The target is a PASTA domain-containing protein from Glutamicibacter, possibly just one domain of it.

Target sequence: MNADYPSYGSPLAAAAKSDLVVVGVPVKSWDEMIYPDRVDSDDPIKNPQAGLSEEEINEFIADSGVPITVTEFEVTEVVSGEAKVGDRILVDQLGGASGGVTYDEENTTNMRNFSASTLRSDKTRIMLSLGENHSGRRELVNPEEGFNFVSTTGEIDTVDGKSIGKTIKSFKKSLNKGNN

Starting minibinder: MRRVRAKPGRRSESQGYVMAALIFYDDDDRPTYNIRYIPADDAAREEALREFLRENGVPPDERLFR

Backbone model:
């Protein structure tokens, strides 16, 4: 499975465009299928089922599912946006199991592959830069730029293990300066 | 790839993007997914969707745009 996201150029730039930036750990993950909404419009871009019968529309929606992973993420630190330490938020990532096949998004990291115990053993947390979808769940603004590892000293690394040259403290400072 | 679906996906209203998914079925009816987050604005969305289809070798189908 391949996906093209908006690119912001860096983790800091992605965070600046995000509604919520949090640090924490995954509690649990599960598979879901997401479907397009039904839209009352004659415009085929707004409603690709425009001019179809009810039965045709239902079949069309049923054939339009995309596998995702939903993760219950426990917030341990708020970098930016409205959240509280101890909050459990739902984060959607593309890719998941469907029909006996696991669909992985290329060149990304999925929280389904981590547990709180594994991360604790590695002394690592995850920083996420998130938007909000219409269902009130969170989505990564970009799956690479918006997904980083945080050490116990607050050093921030990319999914490829490369330091971004910032701690959480300096990242917050830079983020506030960029927003100003 | 024998069957193709081109679907506008769930809207990301906070980021001004919507997911467009191309779902390709092989001879065993196994789906594969090619996805692009495209602008939510109506005119920009139509242009981006047409470009996404073209880049993936999917001809514009009147049914996909109806």
């Amino acid at each position: 499975m391949n996906a093209d996201y908006p690119s912001y150029g860096s983790p800091l730039a992605a965070a600046a465009k995000s509604d919520l930036v949090v640090v924490g750990v995954p509690v649990k993950s599960w598979d879901e299928m997401i479907y397009p909404d039904r839209v009352d419009s004659d415009d085929p871009i707004k409603n690709p089922q425009a001019g179809l019968s009810e039965e045709e529309i239902n079949e069309f929606i049923a054939d339009s599912g995309v596998p995702i992973t939903v993760t219950e993420f426990e917030v341990t630190e708020v970098v930016s946006g409205e959240a509280k330490v101890g909050d459990r938020i739902l984060v959607d990532q593309l890719g998941g199991a469907s029909g006996g096949v696991t669909y992985d998004e290329e060149n990304t990291t999925n929280m389904r592959n981590f547990s709180a115990s594994t991360l604790r053993s590695d002394k690592t947390r995850i920083m996420l830069s998130l938007g909000e979808n219409h269902s009130g769940r969170r989505e990564l603004v970009n799956p690479e730029e918006g997904f980083n590892f945080v050490s116990t000293t607050g050093e921030i690394d990319t999914v490829d293990g490369k330091s971004i040259g910032k701690t959480i403290k300096s990242f917050k400072k830079s983020l506030n300066k960029g927003n100003n | 790839m024998r069957r193709v679906r081109a679907k506008p996906g769930r809207r990301s209203e906070s980021q001004g993007y919507v997911m467009a998914a191309l779902i390709f079925y092989d001879d065993d009816d196994r789906p594969t997914y090619n996805i692009r987050y495209i602008p939510a604005d109506d005119a920009a969305r139509e242009e981006a969707l047409r470009e996404f289809l073209r880049e993936n070798g999917v001809p514009p189908d009147e049914r996909l745009f109806r």

Every structure and every effect on binding described here comes from computation, not experiment.

Give me a call on the binder mutant Ala6Gly/Lys7Arg/Tyr37Glu: keep, cut, or indifferent?

Prediction: Cut; modelled binding worsens greatly, and the mutant cannot be placed reliably on the target. In the parent, here the starting design, Ala6 and Lys7 of the first strand meet the target's Phe60, and Lys7 hydrogen-bonds to its Ser64. Tyr37, in the third strand, pairs backbones with target Asp4 and rests against Tyr5. Glycine could loosen a strand and glutamate could repel Asp4, but no edit can be singled out.

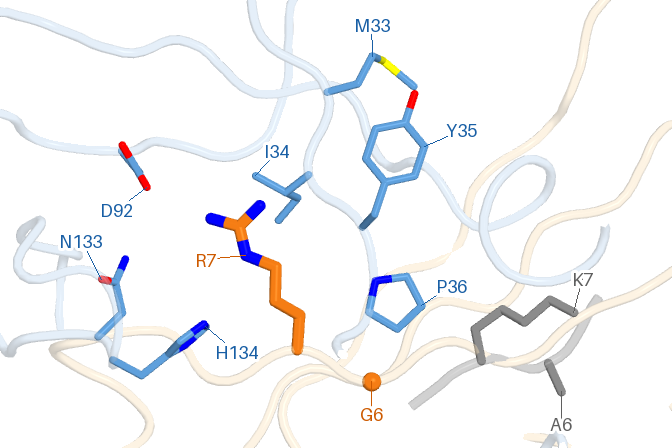
Lys7Arg and Ala6Gly are laid onto the parent's pose near target Ile34, Tyr35 and Pro36, with old side chains gray, new ones orange and target residues blue. These views use one predicted model apiece and draw its polar contacts as dashes; the description keeps to bonds found in a majority of the models.

Could you check whether Arg5Lys is predicted to give the target a stronger partner than the parent?

Prediction: No, an equivalent one, so the parent stays. Both side chains form a salt bridge from the first strand to Asp63 on a target helix, suggesting that either positive charge serves.

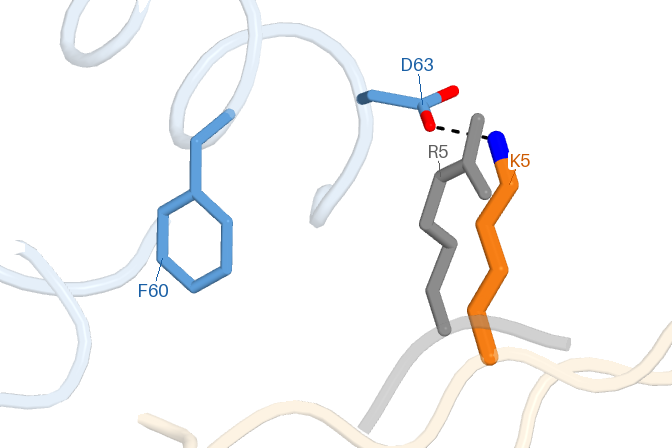
Arg5Lys is shown with target Phe60 and Asp63.

Report the expected binding outcome of Pro8Phe relative to the parent.

Prediction: Likely comparable, and the edit is not adopted. Like proline, phenylalanine lies against Pro48 in a target loop, so the larger ring finds no new partner. Next door, the binder's Lys7 loses its hydrogen bond to target Ser64 without evident net cost.

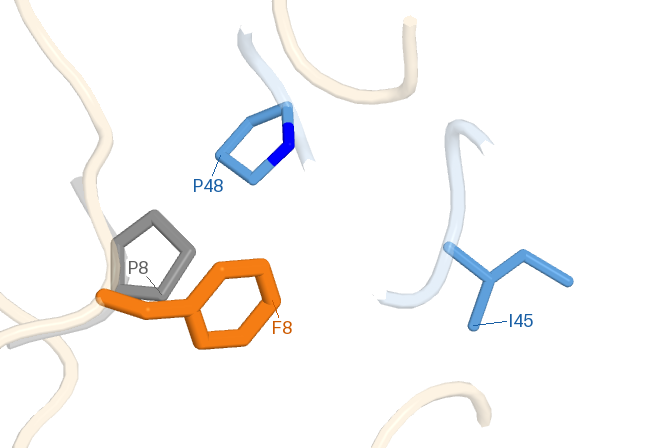
Pro8Phe is shown with target Ile45 and Pro48.

Claim: Lys7Ala/Ile23Val/Tyr25Phe and the parent are predicted to bind about equally. True or false?

Prediction: False; the mutant is expected to bind better and becomes the parent. Ala7 gives up lysine's contact with target Ser64 and nestles against Pro36 and Phe60, a nonpolar patch that may suit a methyl group. In the second strand, Val23 still touches target Ser64, while Phe25 leans on Asp63 instead of hydrogen-bonding to its backbone. Binder Arg3 also gains a salt bridge to Asp63. This mutant alone cannot apportion the credit.

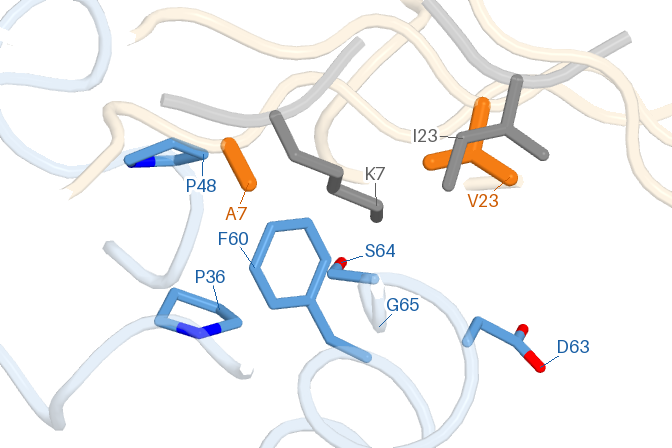
Lys7Ala and Ile23Val are shown with target Pro36, Phe60, Asp63 and Ser64.

What is your call on Tyr37Trp: keep, cut, or indifferent?

Prediction: Indifferent; computed binding is flat, and Tyr37 stays. Tryptophan preserves the backbone pairing with target Asp4 and the contacts with Tyr5 and Pro6. It also reaches Glu139, but either aromatic ring appears sufficient.

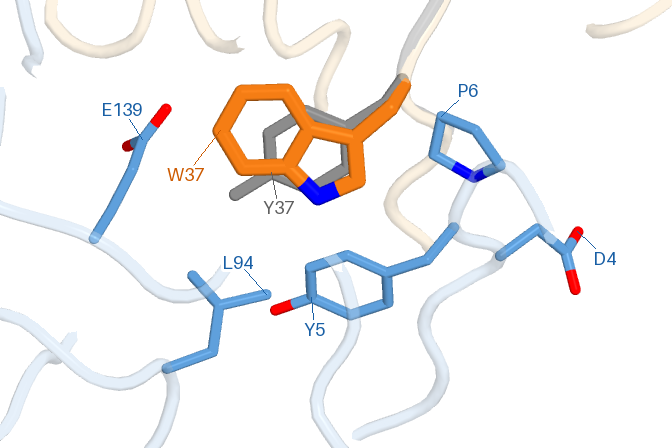
Tyr37Trp is shown with target Asp4, Tyr5, Pro6 and Glu139.

Does Tyr17Ser give the target a stronger predicted partner than the parent?

Prediction: No, an equivalent one, and the parent is unchanged. Tyr17, in the second strand, lies against target Pro6, whereas serine makes no lasting contact with the target. That ring contact therefore seems dispensable.

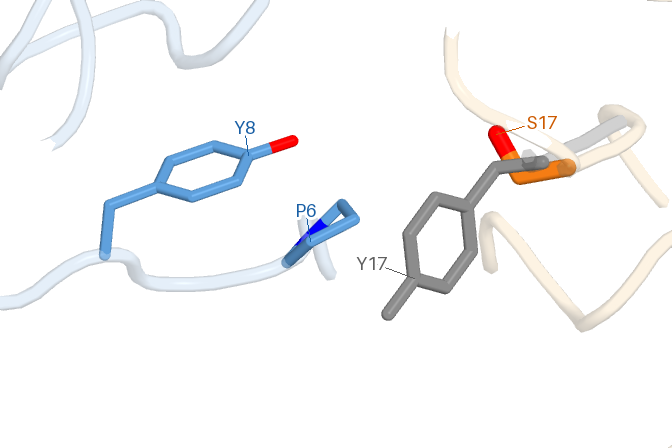
Tyr17Ser is shown with target Pro6 and Tyr8.

How is Arg10Gln/Val23Pro/Leu64Gln expected to bind relative to the parent?

Prediction: Likely much impaired, so it is discarded. Arg10, in the first strand, rests against target His134, which glutamine only grazes. Pro23 loses valine's contact with target Ser64, and binder Arg3 and Phe25 both let go of Asp63. Loop position 64 of the binder is marginal before and after. Proline lacks a backbone NH and may distort the second strand, though the edits are not separated.

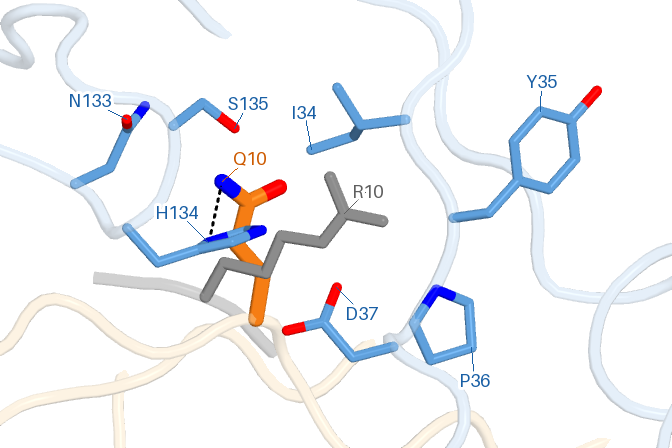
Arg10Gln is shown with target Ile34, Asn133 and His134.

Claim: Tyr33Asp leaves predicted binding about where the parent has it. True or false?

Prediction: False; modelled binding is far worse, with no dependable bound arrangement, and Tyr33 stays. This third-strand tyrosine sits among target Met1, Val66, Pro67 and Tyr103 while its backbone pairs with Asn2. Aspartate probably fails because it puts a short, charged group into a largely hydrophobic site.

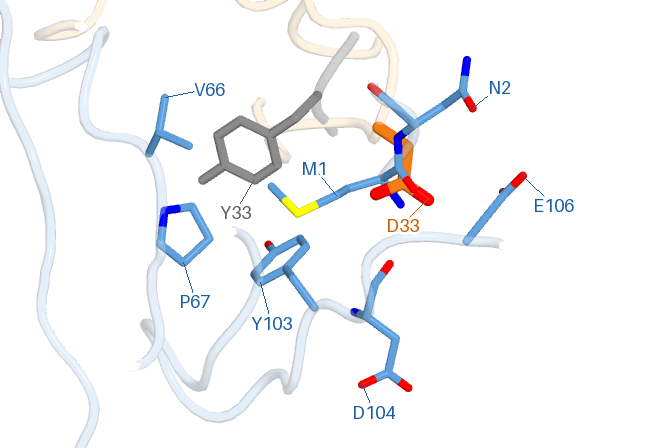
Tyr33Asp is laid onto the parent's pose near target Met1, Val66, Pro67 and Tyr103.

Give me a call on Ser12Ala/Tyr33Met/Arg63Leu: keep, cut, or indifferent?

Prediction: Cut; computed binding worsens greatly. Ser12, in the first strand, hydrogen-bonds to the backbone of target Glu132; alanine loses those bonds and touches Glu139 instead. Met33 retains tyrosine's partners, although binder Pro31 loses its backbone hydrogen bond to target Tyr103. Leu63 drops arginine's faint contact with target Pro48. The missing hydrogen bonds or the missing ring could each be responsible.

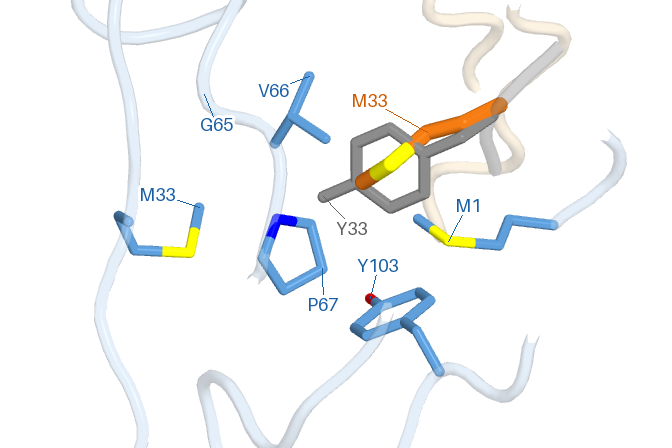
Tyr33Met is shown with target Met1, Val66, Pro67 and Tyr103.

Could you check whether Gly9Val makes a stronger predicted partner than the parent?

Prediction: Yes, a stronger one, and it becomes the parent. Glycine has no stable target contact, whereas valine fits against target Ile34, Tyr35 and Val66. It plausibly fills a hydrophobic gap, and its branched side chain suits a strand. Binder Arg11 also gains backbone pairing with target His134, and binder Met19 reaches target Leu94.

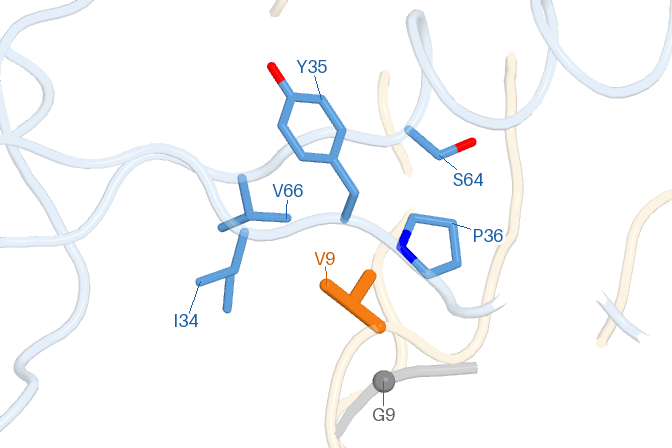
Gly9Val is shown with target Ile34, Tyr35 and Val66.

Report the expected binding outcome of Ala7Ser relative to the parent.

Prediction: Likely comparable, so Ala7 remains. Serine touches the same target residues, Pro36 and Phe60. A hydroxyl is tolerated, which suggests that small size matters more here than a strictly nonpolar surface.

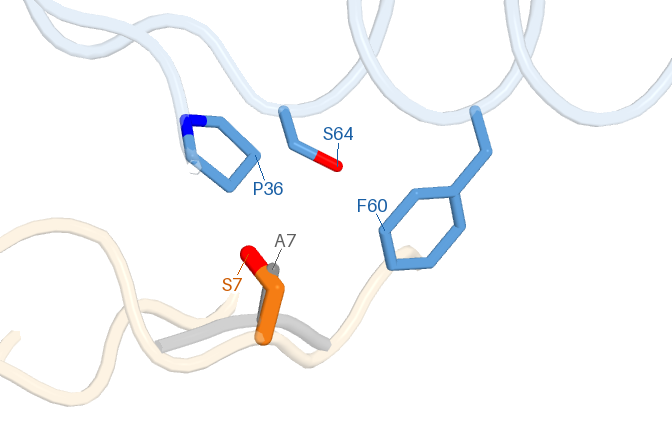
Ala7Ser is shown with target Pro36, Phe60 and Ser64.

Claim: Phe25Tyr/Tyr33Leu/Arg63Lys and the parent bind about equally in the model. True or false?

Prediction: False; the mutant is expected to bind worse and is dropped. Tyr25 restores the hydrogen bond to the backbone of target Asp63, and Lys63 in the binder's loop loses a fleeting contact. Leu33 keeps target Met1 and Val66 and gains Val101, but loses Pro67 and Tyr103. Binder Arg11 also unpairs from target His134. Every replacement of Tyr33 has accompanied a decline, hinting that the ring matters, though only aspartate was tried alone.

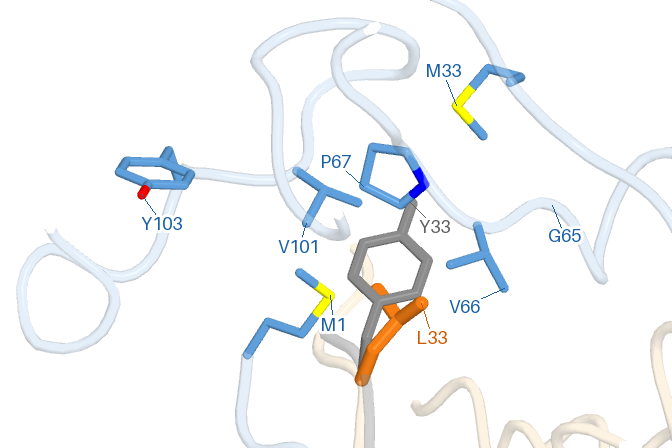
Tyr33Leu is shown with target Met1, Val66, Pro67, Val101 and Tyr103.

What is your call on Val23Ile: keep, cut, or indifferent?

Prediction: Indifferent; modelled binding is flat, and Val23 stays. Both branched side chains meet target Ser64, although with isoleucine the binder's Ala7 slips off target Pro36. This reversal suggests that the earlier gain from Lys7Ala/Ile23Val/Tyr25Phe owes more to position 7 or 25.

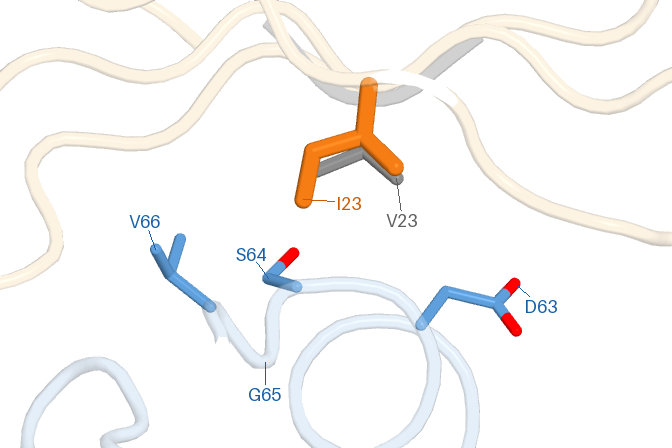
Val23Ile is shown with target Asp63, Ser64 and Val66.

Does Tyr17Trp offer the target a stronger predicted partner than the parent?

Prediction: Yes, a stronger one, and it becomes the parent. Tyrosine rests against target Pro6, yet tryptophan only brushes Pro6 and Glu139. Elsewhere, binder Arg5 gains a salt bridge to target Glu59, and binder Tyr37 gains a hydrogen bond to target Glu139 as Ser12 loses one. The ring's own contacts do not explain the gain; since serine was neutral here, the effect may be indirect.

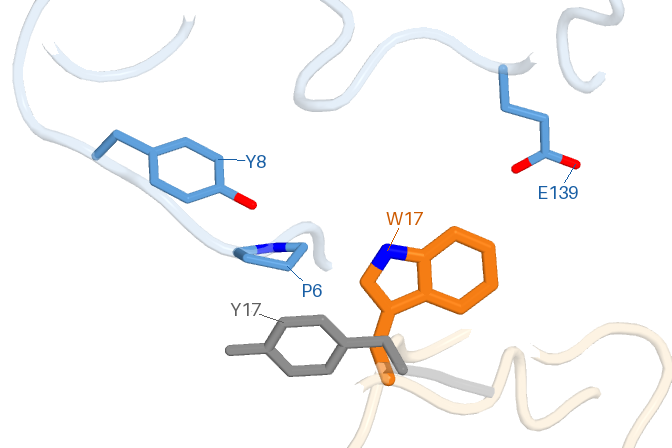
Tyr17Trp is shown with target Pro6, Tyr8 and Glu139.

How is Ala7Arg expected to bind relative to the parent?

Prediction: Likely much impaired, so Ala7 stays. Arginine keeps target Pro36 and Phe60 and adds Ser64, but binder Arg5 loses its salt bridge to target Glu59, and Tyr37 its hydrogen bond to Glu139. The bulky, charged side chain may crowd the site and shift the binder. That fits alanine and serine being interchangeable, and the earlier gain when lysine was among the residues replaced.

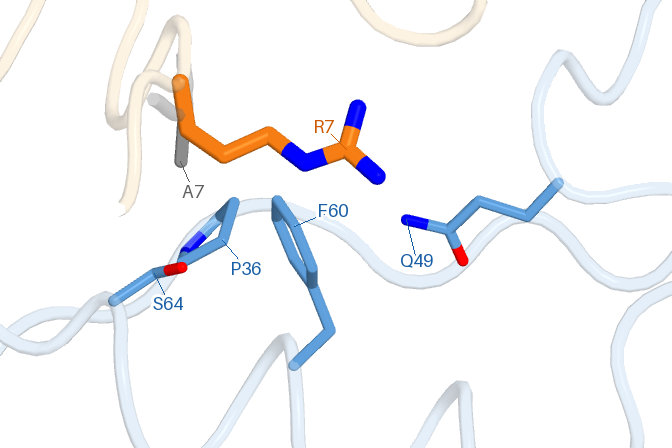
Ala7Arg is shown with target Pro36, Phe60 and Ser64.

The best design overall carries Lys7Ala/Gly9Val/Tyr17Trp/Ile23Val/Tyr25Phe. It is predicted to bind far better than the starting design, with a confidently modelled interface.

Final sequence: MRRVRAAPVRRSESQGWVMAALVFFDDDDRPTYNIRYIPADDAAREEALREFLRENGVPPDERLFR

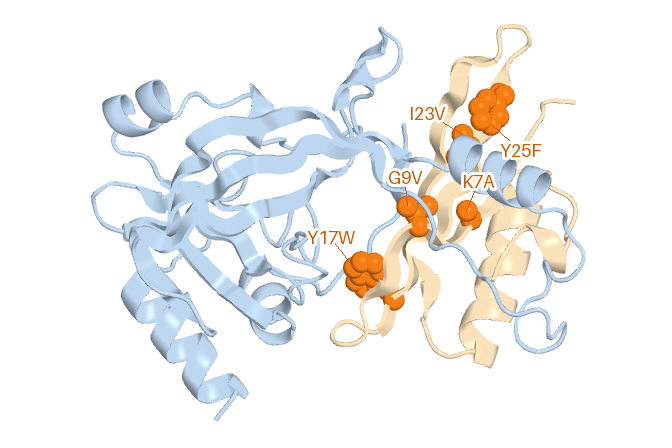
The whole final complex shows the target in pale blue and the binder in pale orange, with side chains that differ from the start as orange spheres.

The predictions favor a binder whose third strand pairs with the target's Asn2 and Asp4 through positions 33, 35 and 37. They favor tyrosine at 33 for the hydrophobic site around target Val66 and Pro67, and accept tyrosine or tryptophan at 37. In the first strand, they favor a small residue at 7 beside target Pro36 and Phe60, and valine at 9 against target Ile34, Tyr35 and Val66. Tryptophan is preferred at 17, for unclear reasons, while valine or isoleucine serves at 23.

Polar contacts surround this core, though their individual worth is untested. Binder Arg3 and Arg5 meet the target's acidic helix at Asp63, with Arg5 also reaching Glu59. Binder Arg10 bridges to target Asp92 and Glu139, and binder Ser12 and Ser14 hydrogen-bond to target Glu132.

The clearest things to avoid are arginine at 7 and aspartate at 33. Proline at 23, glycine at 6, glutamate at 37, methionine or leucine at 33, and the loss of Arg10 or Ser12 are also suspect, but each appears only alongside other edits.